How does a binder hold a surface that offers so little to grip? The site on this target, a DUF3168 domain-containing protein from an unclassified Massilia, is mostly helical and rich in small alanines, with charged residues among them. The binder, a nanobody, must cover nonpolar ground while accommodating those charges.

Target: MTILAAFLALVDPIMDGRAYRGVAPDGVQAPYAVFARVASVPGVTLDENGGADNESETRIQLDIYGAAGDVDARAAAVRSALKTWHISNVIQLELDSYESEVKLHRTMLDIATIHQ

Starting nanobody: QVQLVESGGGLVQAGGSLRLSCAASGNISSLNIVGWYRQTPGSQRELVATIILSKYYKAGNTNYVDSVKGRFTISGDNAKNTVYLQMSSLKPEDTAVYYCNLKNFLESSGDEYEYWGQGTQVTVSS

Co-folded model of the target and the binder:
């Protein structure tokens, strides 16, 4: 299972089946989320034996759209799920915005994952 | 307010099976993350398994610690507001008090609430 497939499996139940890689379908109802792999920063940490760790880093941007309470609840659930997820991760950044043209709140999570 | 009641614990021989139940009652929102934790005397509670549950999405996401993968299965029954932990191939090392944890996420406000059950003892004899 790829890291993005594993991430979808985690967030899709939180989004009631409305989590999409790359772009949401035309006409999707809120709340929904879109996520994508963003540019990776190469990072190799040498172990105490001088060898490279056998791990990959993938940065995922997750955008959650919806009414304010809905977005806040879904983001809180994602944060909670990530704390107990078997894949090592760190939320690097969170940003909130309001998309006035479509009257939706947006929360963005920038998540670094470390996986084999 | 949510209340959690665990049941199904007991004494079982190594290699045996038990099914734990966590029944939730009270005002439960549509989005919850439910977990089983266990604790031995003198240690901190350790995660065992989690499931993400929503009333509007039938397939939950499950997560297990390595020590129980392939032996334990977490599942939910939304109609009964109950989460189960099916434990098989039990080992003496699985002896602990097992606690149910429920995190409840309110879509109207964005608030998060956390609840714990009183625990159920599981004892695995060699």

Every structure and outcome here is computed, with no experiment behind it. Numbering runs sequentially along each chain rather than by an antibody scheme. Mutations are always in the binder, and each design is built on and compared with the incumbent, the best design so far.

## Design 1

Does the T50→L, F105→Y variant lose affinity for the target?

Result: Yes, predicted affinity falls sharply, and no reliable pose emerges. In the incumbent, T50 in CDR2 grazes target T84, while F105 in CDR3 lies against target A76, A77 and S80. A hydroxyl may be unwelcome beside those alanines, or leucine may crowd T84. Both mutations are dropped.

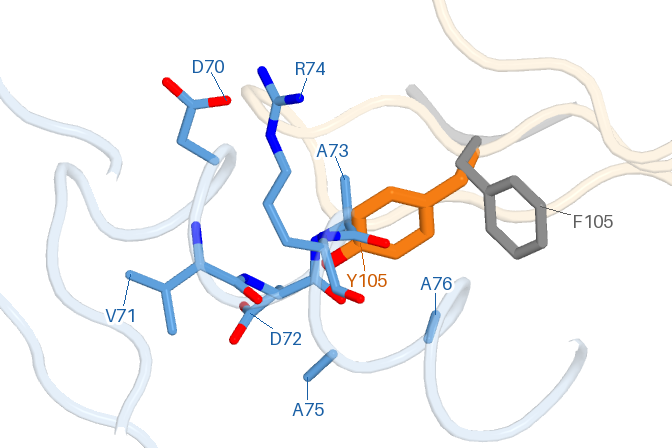
F105→Y overlaid on the earlier pose near target A73 and A76, with the old side chain gray, the new one orange and target residues blue. Throughout, dashed lines are the polar contacts of just the one model drawn; the discussion ignores those that don't recur across predictions.

## Design 2

With L31→F, E107→D and S108→T, would the binder hold the target more firmly?

Result: No, far less firmly in the prediction, with no dependable pose. L31 in CDR1 normally rests on target I14 and A77. In CDR3, S108 brushes target G69, and E107 makes a salt bridge to target R74 and a backbone hydrogen bond with target D70. Phenylalanine may be too bulky or aspartate too short, but neither is tested alone. The incumbent stays.

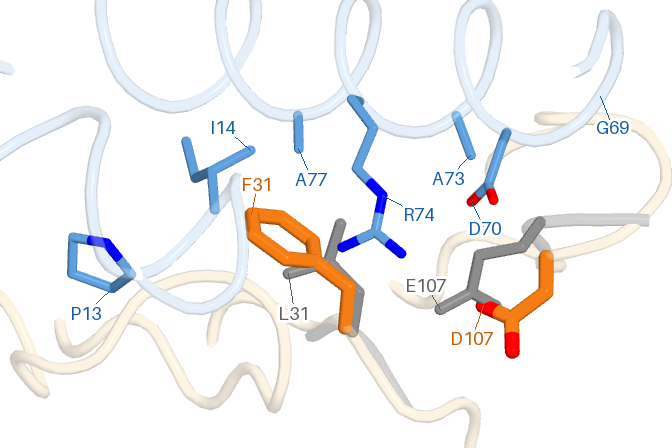
E107→D and L31→F overlaid on the earlier pose near target I14, D70, R74 and A77.

## Design 3

Is binding enhanced by E107→L alone?

Result: No, predicted binding is greatly diminished, and the pose becomes uncertain. Leucine cannot form glutamate's salt bridge to target R74, which this version of the binder may depend on. E107 stays.

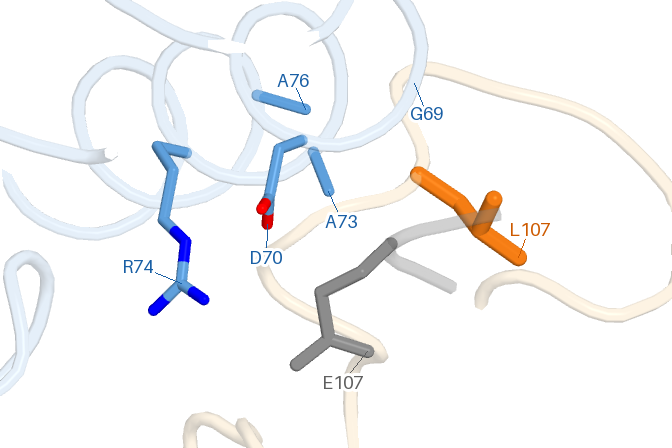
E107→L overlaid on the earlier pose near target D70 and R74.

## Design 4

Would Y56→N with K103→L strengthen the binder's grip?

Result: Yes, it strengthens predicted binding, and this design becomes the incumbent. In CDR2, asparagine touches target D16 as tyrosine did, and nearby S54 gains a hydrogen bond to the backbone of target P13. In CDR3, K103's hydrogen bond to target S80 gives way to a faint leucine contact. Removing a charge beside a largely nonpolar surface may help, though the mutations share the credit.

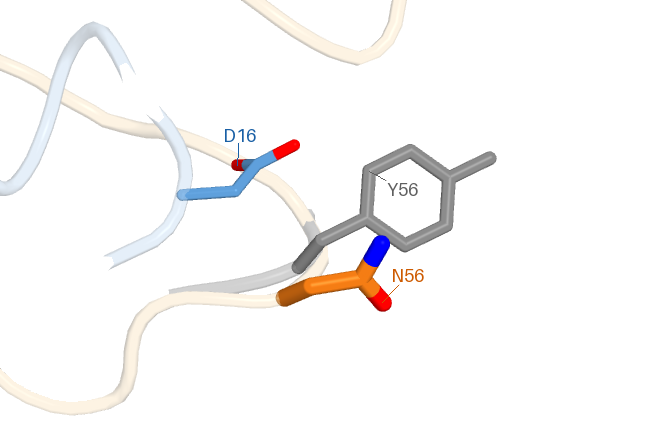
Y56→N beside target D16.

## Design 5

Is T50→V with F105→L helpful, harmful or neutral?

Result: It hurts predicted binding badly, leaving no trustworthy pose. The incumbent sets T50 against target T84 and F105 over target A76 and A77. Valine removes a hydroxyl, and leucine removes a flat ring suited to covering alanines. These positions again change together, so either could be responsible. Neither mutation is kept.

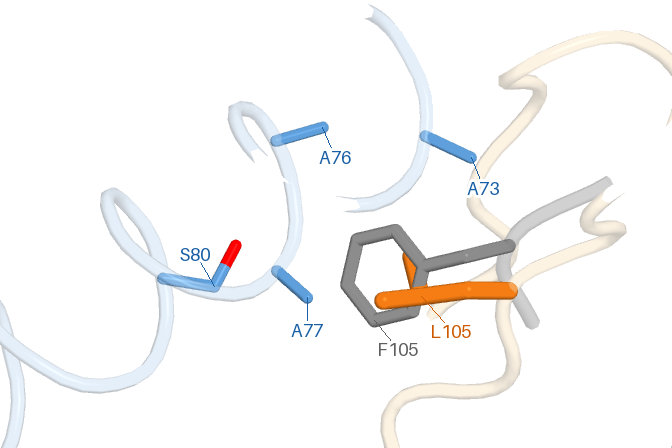
F105→L near target A76, A77 and S80.

## Design 6

Does the N56→Y, D111→E variant lose affinity?

Result: No, predicted affinity is preserved, and the incumbent stays. Either residue at 56 touches target D16, and neither acid at 111 in CDR3 steadily contacts the target. Binder I52 gains contact with target L10, while S54 loses its bond to target P13. Since tyrosine returns at little cost, K103→L is the likelier source of design 4's gain.

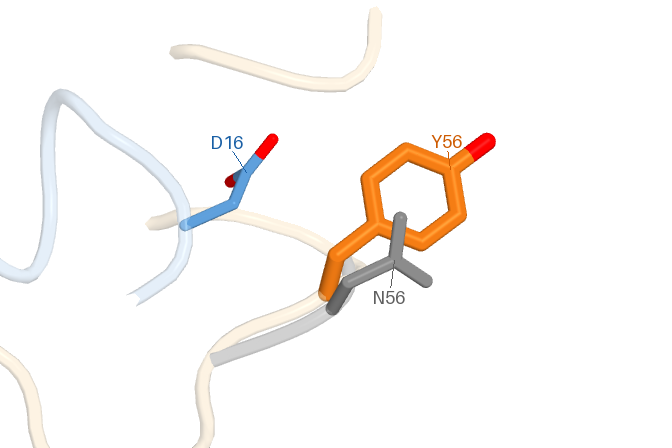
N56→Y beside target D16.

## Design 7

With L103→K, N104→E and D111→E, would the binder hold on more firmly?

Result: No, much less firmly by prediction, and no convincing pose remains. Of these CDR3 residues, only L103 touches the target in the incumbent, lightly, at S80. D111→E is tolerated in design 6, so suspicion falls on the restored lysine, the glutamate at 104, or their combination. All are discarded.

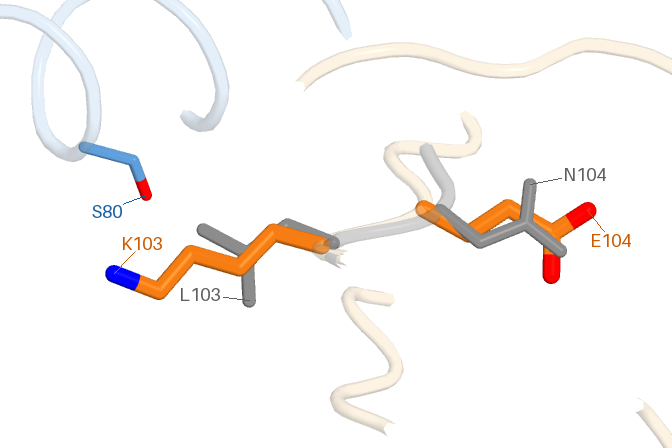
L103→K and N104→E overlaid on the earlier pose near target S80.

## Design 8

Is binding enhanced by S109→T?

Result: No, predicted binding is essentially unaltered. Both side chains at this CDR3 position only skim target G69, so the extra methyl seems to have little to do. Binder I52 loses contact with target P13 at no evident cost. S109 stays.

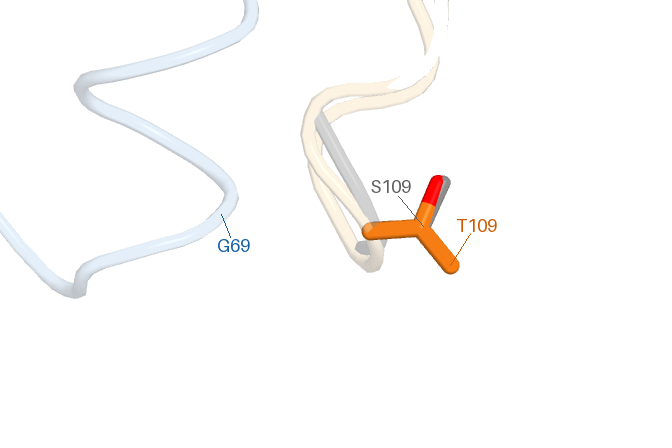
S109→T beside target G69.

## Design 9

Would E107→L strengthen the grip of the present incumbent?

Result: Yes, it strengthens predicted binding, and the mutation is carried forward. Glutamate pairs with target R74 but also lies near the like charge of target D70. Leucine plausibly relieves that repulsion, while leaning on R74 and keeping the backbone hydrogen bond with D70. Binder I52 and S54 lose their contacts with target P13.

The same mutation fares very poorly in design 3, before N56 and L103 are present. Those changes may make the salt bridge dispensable: a mutation's effect depends on its background.

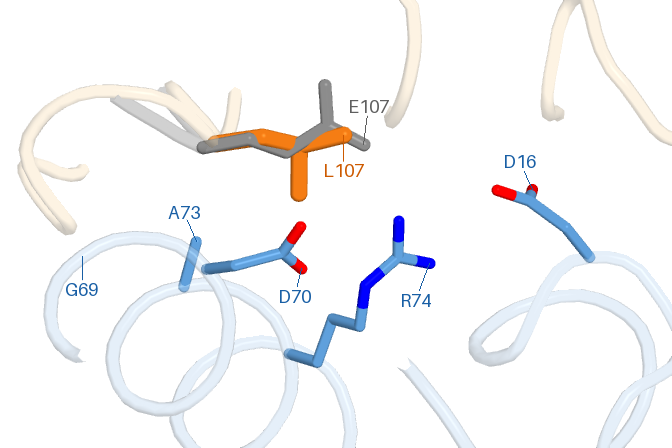
E107→L near target D70, A73 and R74.

## Design 10

Is the combination of I33→P, L103→M and S109→D helpful, harmful or neutral?

Result: It hurts severely in the prediction, which settles on no clear pose. I33 in CDR1 normally covers target A77, S80 and A81, whereas L103 and S109 only brush target S80 and G69. Proline could both remove that cover and distort the backbone, though the other mutations may contribute. The incumbent stands.

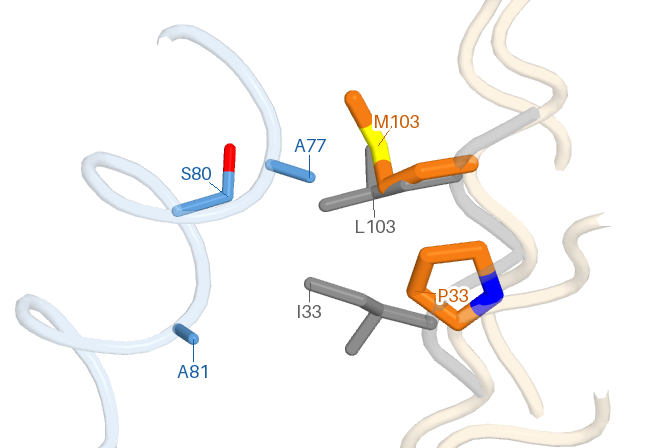
I33→P and L103→M overlaid on the earlier pose near target A77, S80 and A81.

## Design 11

Does the S29→G, L53→Q, N104→D variant lose affinity?

Result: No, it gains predicted affinity and becomes the incumbent. These positions, in CDR1, CDR2 and CDR3 respectively, make no steady target contact before or after, and binder E112 even loses a hydrogen bond to target S80. The contacts do not explain the gain. An effect on loop shape is possible.

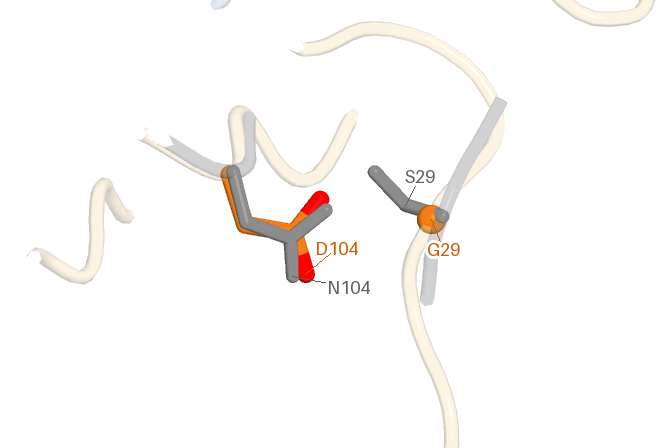
S29→G and N104→D, with no target residue close enough to draw.

## Design 12

With L107→T, would the binder hold on more firmly?

Result: No, it is expected to hold about as firmly as before, so L107 stays. Threonine trades leucine's contact with target R74 for contact with target D70 and A73. Both are uncharged and keep the backbone hydrogen bond with D70, which may now matter more than side-chain shape.

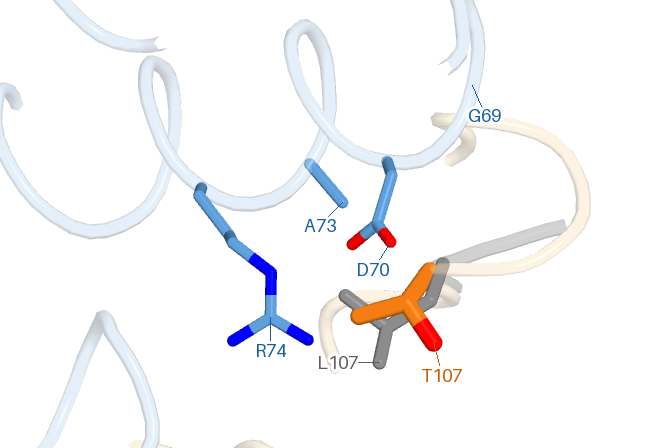
L107→T near target D70, A73 and R74.

## Design 13

Is binding enhanced by I33→V?

Result: No, predicted binding is diminished, and I33 stays. Isoleucine reaches target A77, S80 and A81, but valine, one carbon smaller, makes no steady contact. Such small target residues probably leave the binder to supply the reach.

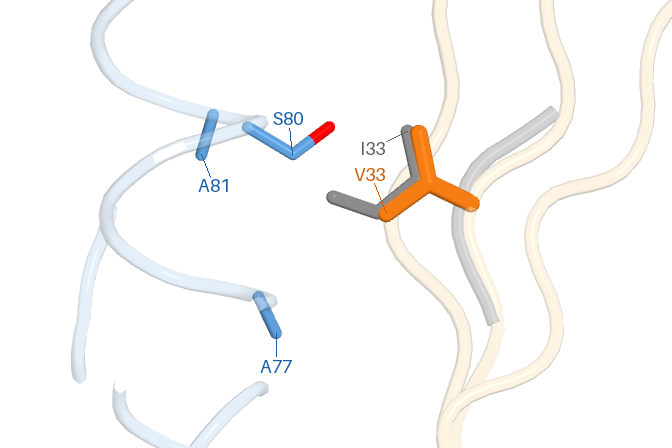
I33→V near target A77, S80 and A81.

## Design 14

Would I52→L strengthen the grip?

Result: No, it weakens the modelled grip, and I52 stays. This CDR2 isoleucine sits against target L10 and I14. Leucine keeps I14 but exchanges L10 for P13, and binder framework residue N63 loses its hydrogen bonds to target H86. Moving a branch point apparently shifts the fit beyond the mutated residue.

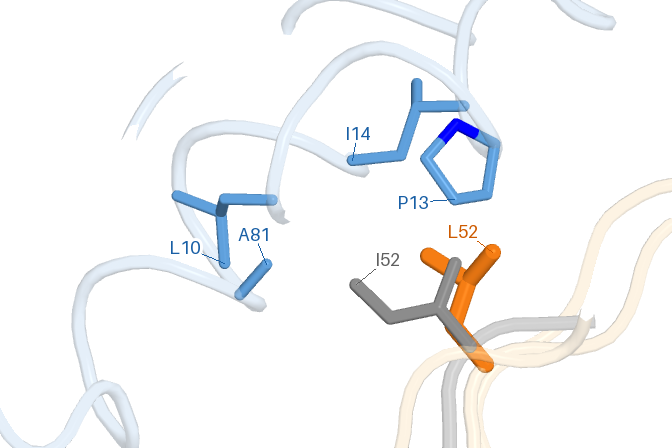
I52→L near target L10, P13 and I14.

## Design 15

Is Y57→L with S109→T helpful, harmful or neutral?

Result: It hurts predicted binding, and both mutations are dropped. Y57 in CDR2 hydrogen-bonds to target D12 and lies across target P13, D16 and G17. Leucine retains P13 and D16 but loses G17 and the hydrogen bond. S109→T still just skims target G69 and is neutral in design 8, so the missing tyrosine is the probable cause.

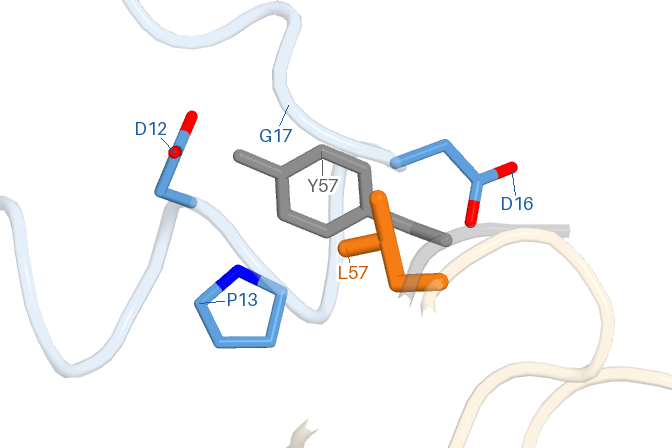
Y57→L near target D12, P13, D16 and G17.

## What the target favors

Design 11 is the best overall, with a confidently modelled interface and far better predicted binding than the start. It carries S29→G, L53→Q, Y56→N, K103→L, N104→D and E107→L.

Final nanobody: QVQLVESGGGLVQAGGSLRLSCAASGNIGSLNIVGWYRQTPGSQRELVATIIQSKNYKAGNTNYVDSVKGRFTISGDNAKNTVYLQMSSLKPEDTAVYYCNLLDFLLSSGDEYEYWGQGTQVTVSS

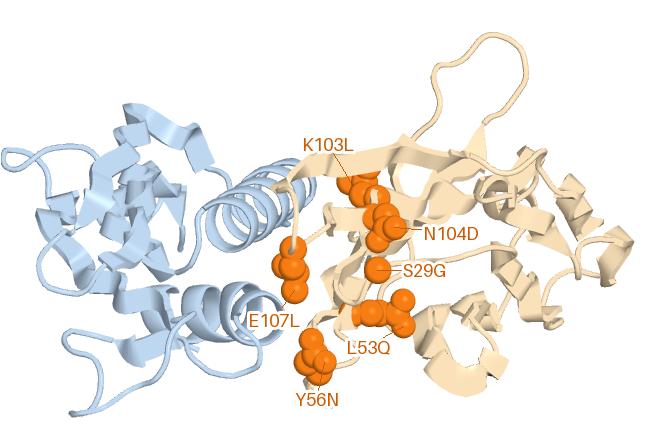
The final complex, with the target pale blue, the binder pale orange and side chains that differ from the start as orange spheres.

The predictions favor well-fitted nonpolar side chains over the target's helices: binder I33 on A77, S80 and A81, and binder I52 on L10 and I14. Binder L31 and F105 extend this cover, and T50 meets target T84, though these positions are only varied alongside other mutations.

Around that core, the models favor hydrogen-bonding groups: binder Y57 for target D12, S54 for target D16, and framework N61 and N63 for the target backbone at A9, T84 and H86. CDR3 adds backbone pairing, binder 107 with target D70 and binder G110 with target G69. With N56 and L103 in place, an uncharged leucine or threonine suits 107, while 56, 109 and 111 tolerate some change.

The predictions argue against shortening I33, rebranching I52, giving up Y57's ring and hydroxyl, or changing T50 and F105 together. They also counsel caution with lysine at binder 103, and with an acid at 107, where attraction to target R74 can bring repulsion from target D70.